How can an antibody hold a surface where greasy side chains sit right beside acidic and basic ones? That is the problem posed by this site on an Alteromonas antitoxin Xre/MbcA/ParS-like toxin-binding domain-containing protein. All structures and outcomes here come from computation, and none has been tested at the bench.

Target: MTNAELVELLGISVSTLSRRANAGKLGVGESEKVVRLVQMINAGITLFDGNKEKAMSWLKSPSRGLNGIQPITMISTYAGTSEVLAFIGRLEHGVYC

Starting antibody: VH: EVQLVESGGGLVQPGGSLRLSCAASGFTISKYDFSWVRQAPGKGLEWVSVISSKGNTNYADSVKGRFTISRHNSKNTLYLQMNSLRAEDTAVYYCARDVSKKNVWGQGTTVTVSS VL: DIVMTQSPSFLSASVGDRVTITCRASQGDGGAIDAWYQQKPGKAPKLLIYAATIRTSGVPSRFSGSGSGTEFTLTISSLQPEDFATYYCQQVNSDPRLTFGQGTKLEIK

Co-folded model of the target and the binder:
Amino acid sequence: MTNAELVELLGISVSTLSRRANAGKLGVGESEKVVRLVQMINAGITLFDGNKEKAMSWLKSPSRGLNGIQPITMISTYAGTSEVLAFIGRLEHGVYC
Amino acid sequence: EVQLVESGGGLVQPGGSLRLSCAASGFTISKYDFSWVRQAPGKGLEWVSVISSKGNTNYADSVKGRFTISRHNSKNTLYLQMNSLRAEDTAVYYCARDVSKKNVWGQGTTVTVSS
Amino acid sequence: DIVMTQSPSFLSASVGDRVTITCRASQGDGGAIDAWYQQKPGKAPKLLIYAATIRTSGVPSRFSGSGSGTEFTLTISSLQPEDFATYYCQQVNSDPRLTFGQGTKLEIK
């Protein structure tokens, strides 16, 4: 994942991200988004049997099962993240897992 | 090896009943969804029924009220009880696990409904 | 009920051709899973693609899926002799219903 992609997903500027990373500090909202991002990436990697490249490609691509939304952008809310994790669960284990 | 094996097909008269079985091996059925799918001779695939891991069921309109899908976790087996059979129910019947990364199909069992 | 309309019903092509099969659902469903199956005579169907774009393990990269709105497609980028088969689309919705298209028979010239 590029720094530009992180900036867009976290909703902070490149300079802000760089400054806070250098100081070792993220705000509460930024930290919560990072946690959701890690959860989603890990679920995607599991779906693709450990293939990080395929998982990231899928997470960055519009998904028809998510109304054309890129899964990775849905980390902006807990509800969006939960929706993606549930969808991945259905893809992993079936419709009503 | 993960397998599904259907059985219980055969020749039956219209109005008759059959129970199909789908025996699973190499995995435990309790946490998966399953479906029955049939294919009439020379025709396409037709979804028949689904049962979720939580026991929720649904049926195609053509079989609703006549067919009942069930699972028996201790026997590691799915069933399709077919009542009031009609000529149009003649098909190869497949059971399948999930529409997911873990999809598995059986080989099918043939049901023929004829006088 | 959702009606799945698959086209074409029959397709004749040469080895090496790019072929595209289209499926259209009568309604969109935001939670739906779209799938493509390959079936050879006398065999059970084999899941090729699920969630419109994800190849099942062992499926060659020449098979790809895409879709937007109510339409989704299967593409074979360079047709091989072993790809001679019938192809079915399927949509699984939250109700759940598992509706198949009518099928596309692919013959190699």

Numbering runs sequentially along each chain. Antibody residues are marked VH or VL, and unmarked residues belong to the target. Each variant is built on and compared with the working design, the best so far.

## Lysine beside aromatics

What follows from VL Gly30→Ala + VL Ile54→Lys? The variant ranks lower, with no reliable pose. VL Gly30 only grazed Gly65 and Asn67, while VL Ile54 packed against Phe48 and Trp58. A charge may suit that aromatic patch poorly, though neither mutation is tested alone.

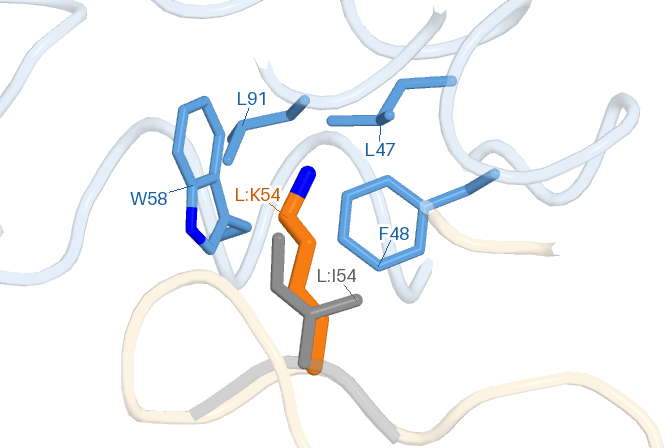
VL Ile54→Lys overlaid on the earlier pose near Phe48 and Trp58, with the old side chain gray, the new one orange and target residues blue. Throughout, dashed lines are the polar contacts of just the one model drawn; the discussion ignores those that don't recur across predictions.

## Two serines become aromatic

How does VH Ser52→Phe + VH Ser100→Tyr fare? It comes out behind in the prediction, and its placement is uncertain. The serines lay against Tyr96 and Leu91, respectively, where large rings may lack room.

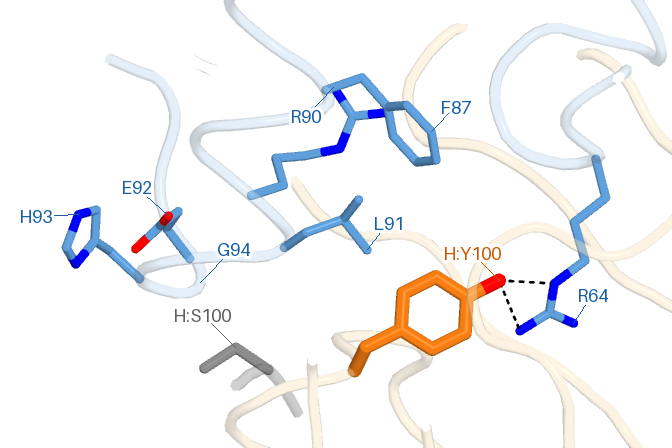
VH Ser100→Tyr with Arg90, Leu91, Glu92 and Gly94.

## Neighbors in CDR-H2

What about VH Ser52→His + VH Ser53→Ile? This is expected to be a weaker binder and has no dependable pose. VH Ser52 rested on Tyr96, and VH Ser53 brushed Tyr96 and Cys97. Both replacements are larger, so crowding at the target's tail is plausible.

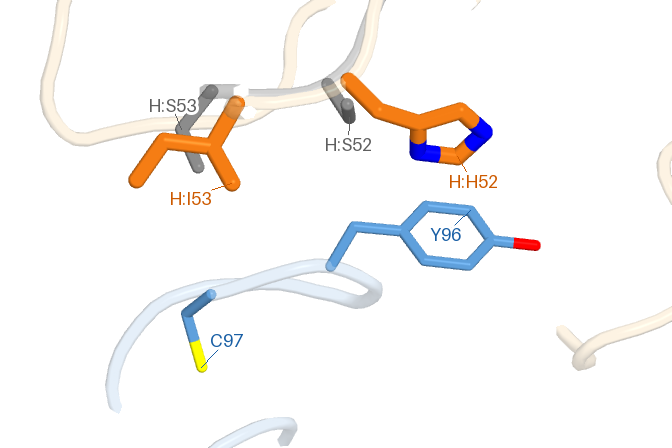
VH Ser52→His + VH Ser53→Ile overlaid on the earlier pose beside Tyr96 and Cys97.

## Arginine and aspartate

What does VH Lys101→Arg + VL Pro96→Asp do? The pair is expected to reduce affinity, and no clear pose emerges. VH Lys101 formed salt bridges with Asp49 and Glu92 and hydrogen bonds to the backbones of Thr46, Leu47 and Leu91. Arginine keeps the charge, but its broad tip may not fit that arrangement. Replacing VL Pro96 also removes a ring that packed against Tyr96.

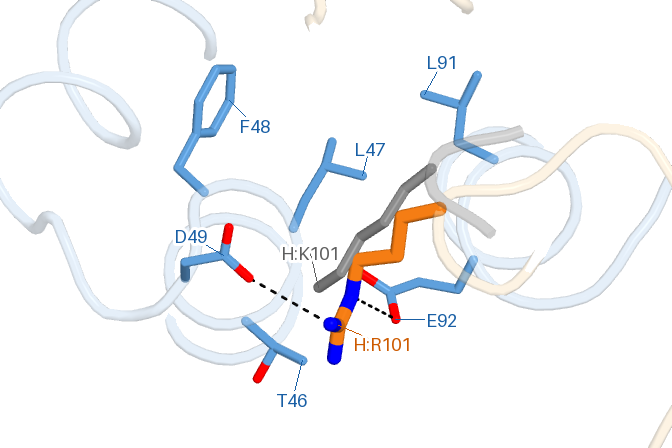
VH Lys101→Arg with Thr46, Leu47, Asp49 and Glu92.

## One charge off, another on

Where does VH Lys102→Gln + VL Gly30→Arg land? It ranks higher and becomes the working design. VH Gln102 skims Glu92 and His93, just as the lysine did. VL Arg30, however, reaches Glu83 to form a salt bridge that glycine could not, the likeliest source of the gain.

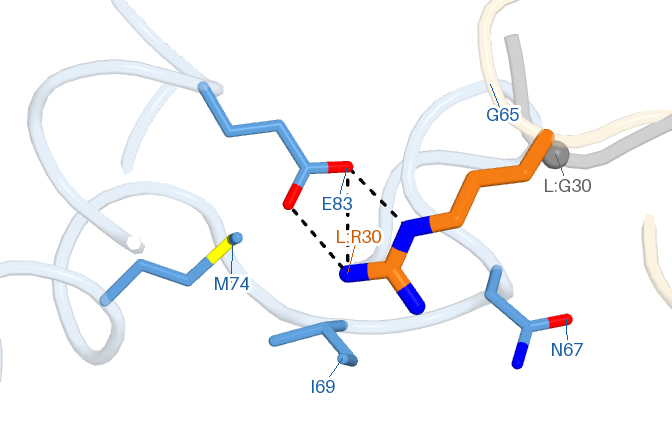
VL Gly30→Arg with Gly65, Asn67 and Glu83.

## A valine and a tyrosine

How does the prediction treat VH Val99→Lys + VL Tyr50→Ala? The variant falls far behind, without a trustworthy pose. VH Val99 lightly touched Arg90, which could repel a lysine. VL Tyr50, a framework residue, packed against Leu91, and alanine probably leaves that leucine less covered.

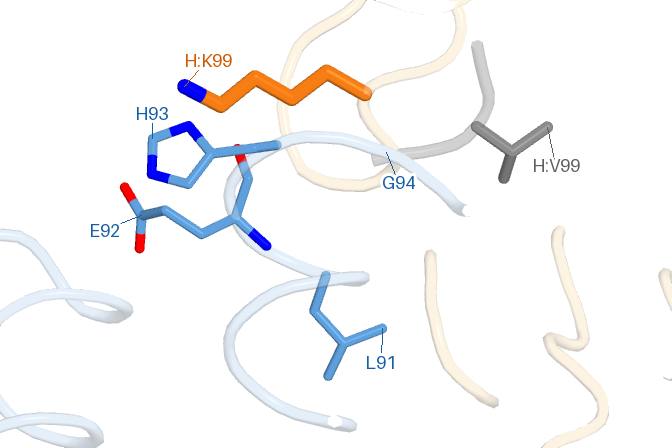
VH Val99→Lys overlaid on the earlier pose near Leu91, Glu92 and His93.

## Shorter polar side chains

What comes of VL Arg30→Asn + VL Tyr50→Ser? This is expected to be a much weaker binder, and its pose is unresolved. Asparagine cannot supply the salt bridge to Glu83, and serine lacks the ring that met Leu91. Either loss could matter.

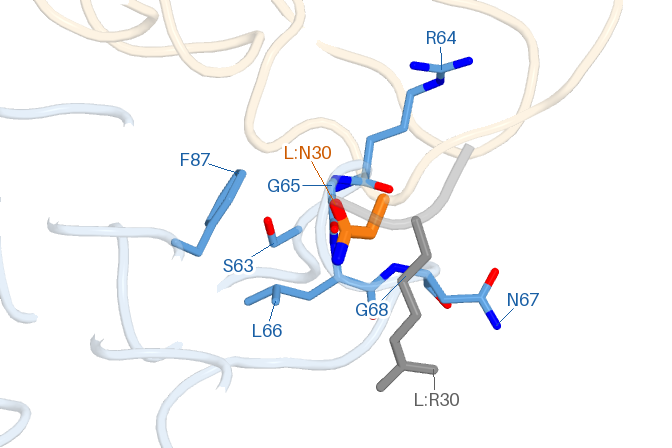
VL Arg30→Asn overlaid on the earlier pose near Arg64, Gly65 and Asn67.

## Methionine and phenylalanine

What happens with VH Asp33→Met + VL Ala51→Phe? The design ranks far lower and cannot be placed with confidence. VH Asp33 hydrogen-bonded to the backbone of Val95 and Tyr96, a role methionine is poorly equipped for. VL Ala51 sat against Leu91, where phenylalanine may be too bulky.

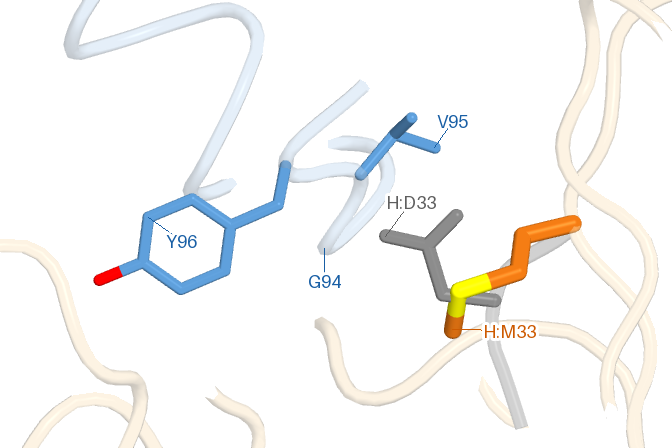
VH Asp33→Met with Gly94, Val95 and Tyr96.

## Trimming two isoleucines

What is the effect of VL Ile33→Ser + VL Ile54→Val? It is expected to reduce affinity sharply, leaving no convincing pose. VL Ile33 packed against Arg90 and Leu91, and VL Ile54 against Phe48 and Trp58. Both mutations remove nonpolar surface, which probably loosens the fit.

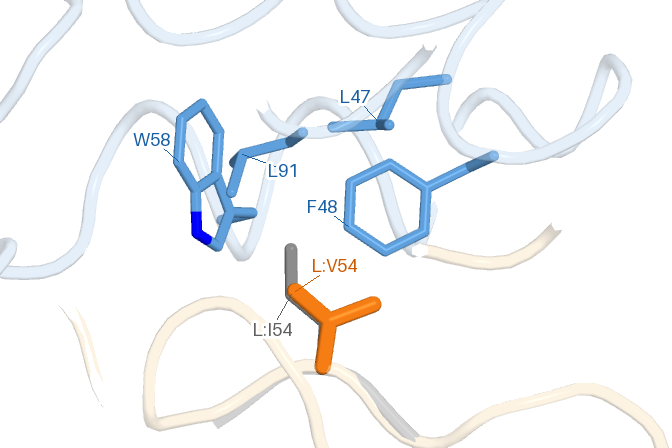
VL Ile54→Val overlaid on the earlier pose near Phe48 and Trp58.

## Two basic residues

How does VH Gln102→Arg + VL Ser94→Lys compare? It is expected to enhance affinity, and both mutations are carried forward. Where glutamine made only glancing contact, VH Arg102 forms a salt bridge with Glu92 and hydrogen-bonds to its backbone. VL Lys94 merely brushes Tyr96, like the serine before it, so the arginine seems the likelier contributor.

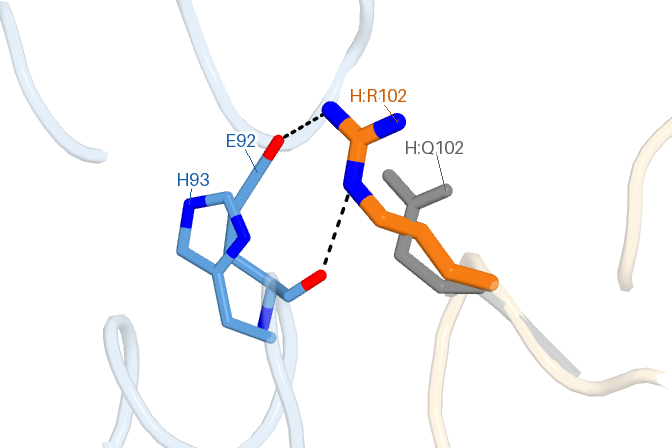
VH Gln102→Arg with Glu92 and His93.

## Neighbors in CDR-H3

Where does VH Ser100→His + VH Lys101→Leu leave the design? It comes out far behind in the prediction, with its pose in doubt. Leucine has no charged tip to pair with Asp49 and Glu92. Histidine, like the earlier tyrosine, may also be too large where VH Ser100 met Leu91.

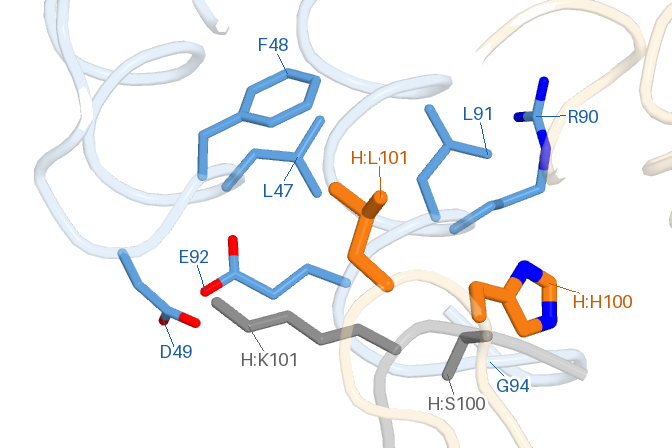
VH Ser100→His + VH Lys101→Leu with Leu47, Asp49, Leu91 and Glu92.

## Small additions in VL

What does VL Gly31→Ser + VL Asp95→Glu bring? The variant ranks much lower, and no pose is well supported. The backbone of VL Gly31 hydrogen-bonded to Arg90 and to the backbone of Gly65, perhaps in a shape that favors glycine. VL Asp95 had no lasting target contact, so the contacts leave its part unexplained.

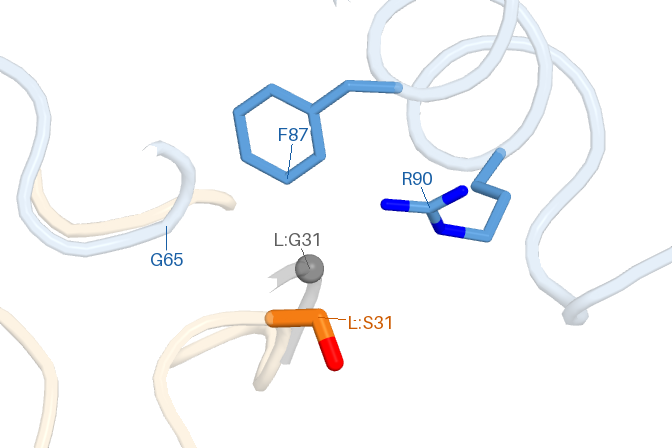
VL Gly31→Ser with Gly65, Phe87 and Arg90.

## Methyl groups in CDR-L2

What results from VL Ala51→Val + VL Thr53→Ser? This is expected to be a far weaker binder, of uncertain placement. VL Thr53 hardly touched Trp58, whereas VL Ala51 packed against Leu91. Taken with the phenylalanine variant, this suggests little spare room around that alanine, although both variants carry a second mutation.

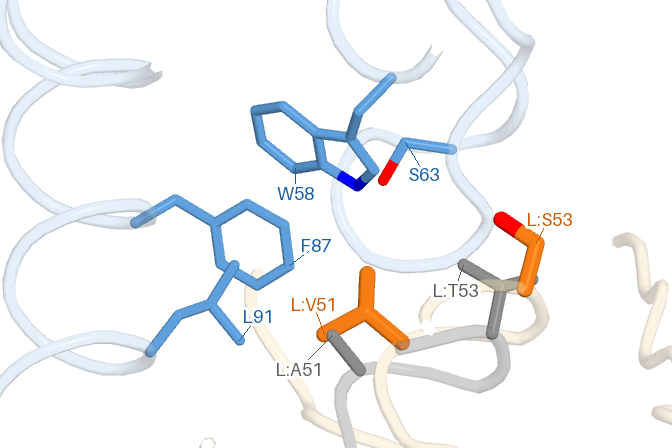
VL Ala51→Val + VL Thr53→Ser with Trp58, Phe87 and Leu91.

## Glycine and proline

How does VH Lys54→Gly + VL Asp34→Pro turn out? It is expected to reduce affinity greatly and yields no reliable pose. VH Lys54 had no consistent target contact, but VL Asp34 formed a salt bridge with Arg64. Proline removes that charge and may also distort the backbone.

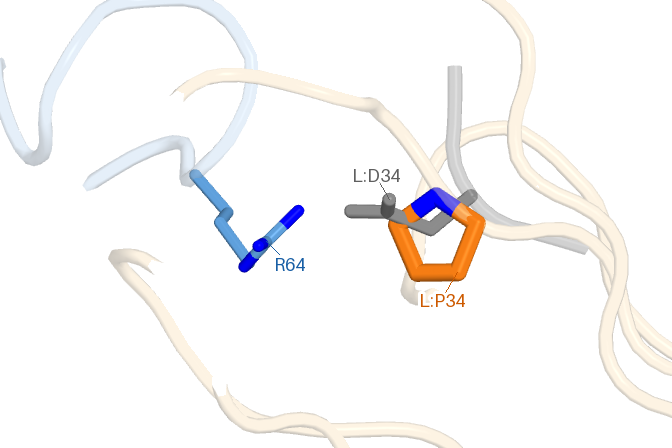
VL Asp34→Pro overlaid on the earlier pose beside Arg64.

## The first loop of each chain

And VH Tyr32→Arg + VL Gly31→Ser? The pair ranks lower. VH Arg32 grazes His93 much as the tyrosine did. VL Ser31 only skims Gly65, losing both hydrogen bonds that glycine made to Gly65 and Arg90. This supports the inference that the loop needs glycine here.

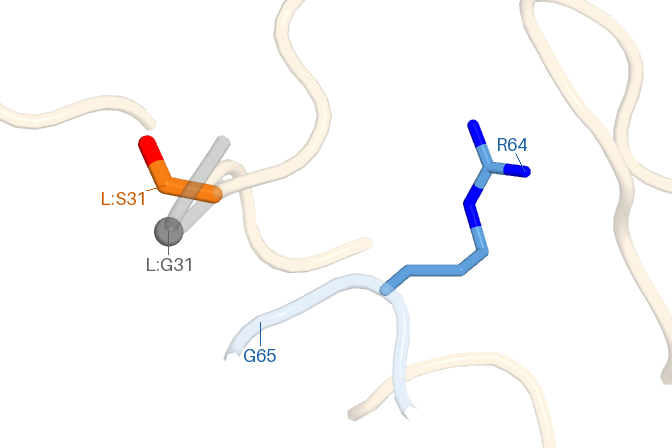
VL Gly31→Ser near Arg64 and Gly65, with the earlier binder overlaid on the new pose.

## Alanine and serine

What does the prediction make of VH Ser100→Ala + VL Asp95→Ser? It comes out far ahead and becomes the working design. VH Ala100 packs against Leu91 as serine did, and VL Ser95, like the aspartate, makes no steady contact. VL Lys94 now lies near Arg90, a normally unfavorable meeting of like charges. The contacts therefore do not explain the gain, though a small side chain without a hydroxyl may suit the leucine better.

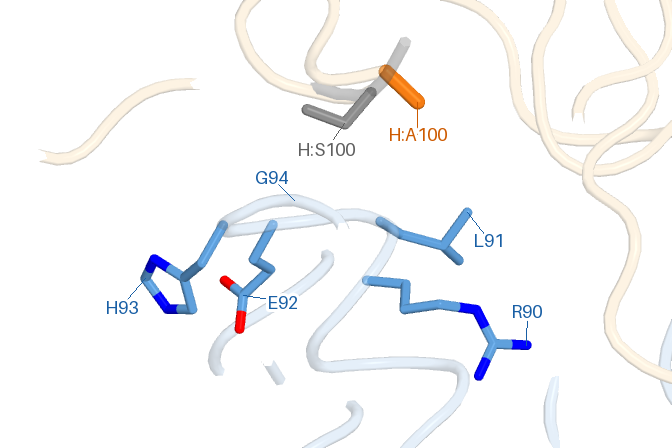
VH Ser100→Ala with Arg90, Leu91 and Glu92.

## What this target asks of a binder

Which design is best overall? It carries VH Ser100→Ala + VH Lys102→Arg + VL Gly30→Arg + VL Ser94→Lys + VL Asp95→Ser, ranks far above the start, and has a confidently predicted interface.

Final antibody: VH: EVQLVESGGGLVQPGGSLRLSCAASGFTISKYDFSWVRQAPGKGLEWVSVISSKGNTNYADSVKGRFTISRHNSKNTLYLQMNSLRAEDTAVYYCARDVAKRNVWGQGTTVTVSS VL: DIVMTQSPSFLSASVGDRVTITCRASQGDRGAIDAWYQQKPGKAPKLLIYAATIRTSGVPSRFSGSGSGTEFTLTISSLQPEDFATYYCQQVNKSPRLTFGQGTKLEIK

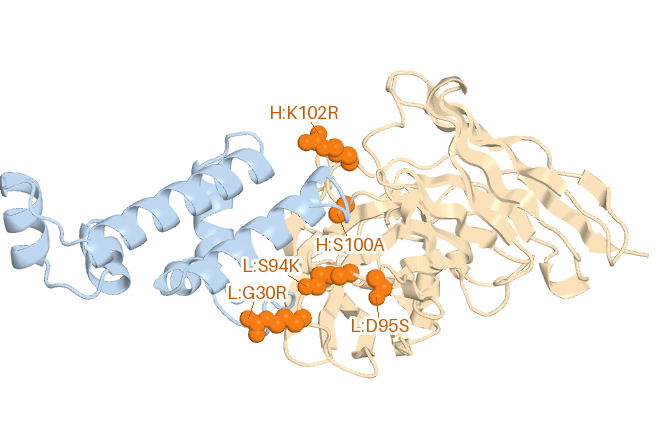
The whole final complex, with the target pale blue, the binder pale orange and side chains that differ from the start as orange spheres.

What do the predictions favor? Since every mutation came paired, preferences at single positions remain inferences. Leu91 is the nonpolar center, surrounded by small VH Ala100 and VL Ala51 and larger VL Ile33 and VL Tyr50. VL Ile54 covers Phe48 and Trp58.

Around this core, the predictions favor complementary charges: VH Lys101 with Asp49 and Glu92, VL Arg30 with Glu83, and VL Asp34 with Arg64. Hydrogen bonds add to these, from VH Asp33 to the Val95 backbone and from VL Gly31 to Gly65 and Arg90. VH Arg102 keeps its bond to the Glu92 backbone in the final model, though not its salt bridge.

The predictions disfavor bulk in place of VH Ser52, VH Ala100 or VL Ala51, trimming the larger nonpolar side chains, giving VL Gly31 a side chain, and replacing the charged anchors, even by swapping VH Lys101 for arginine.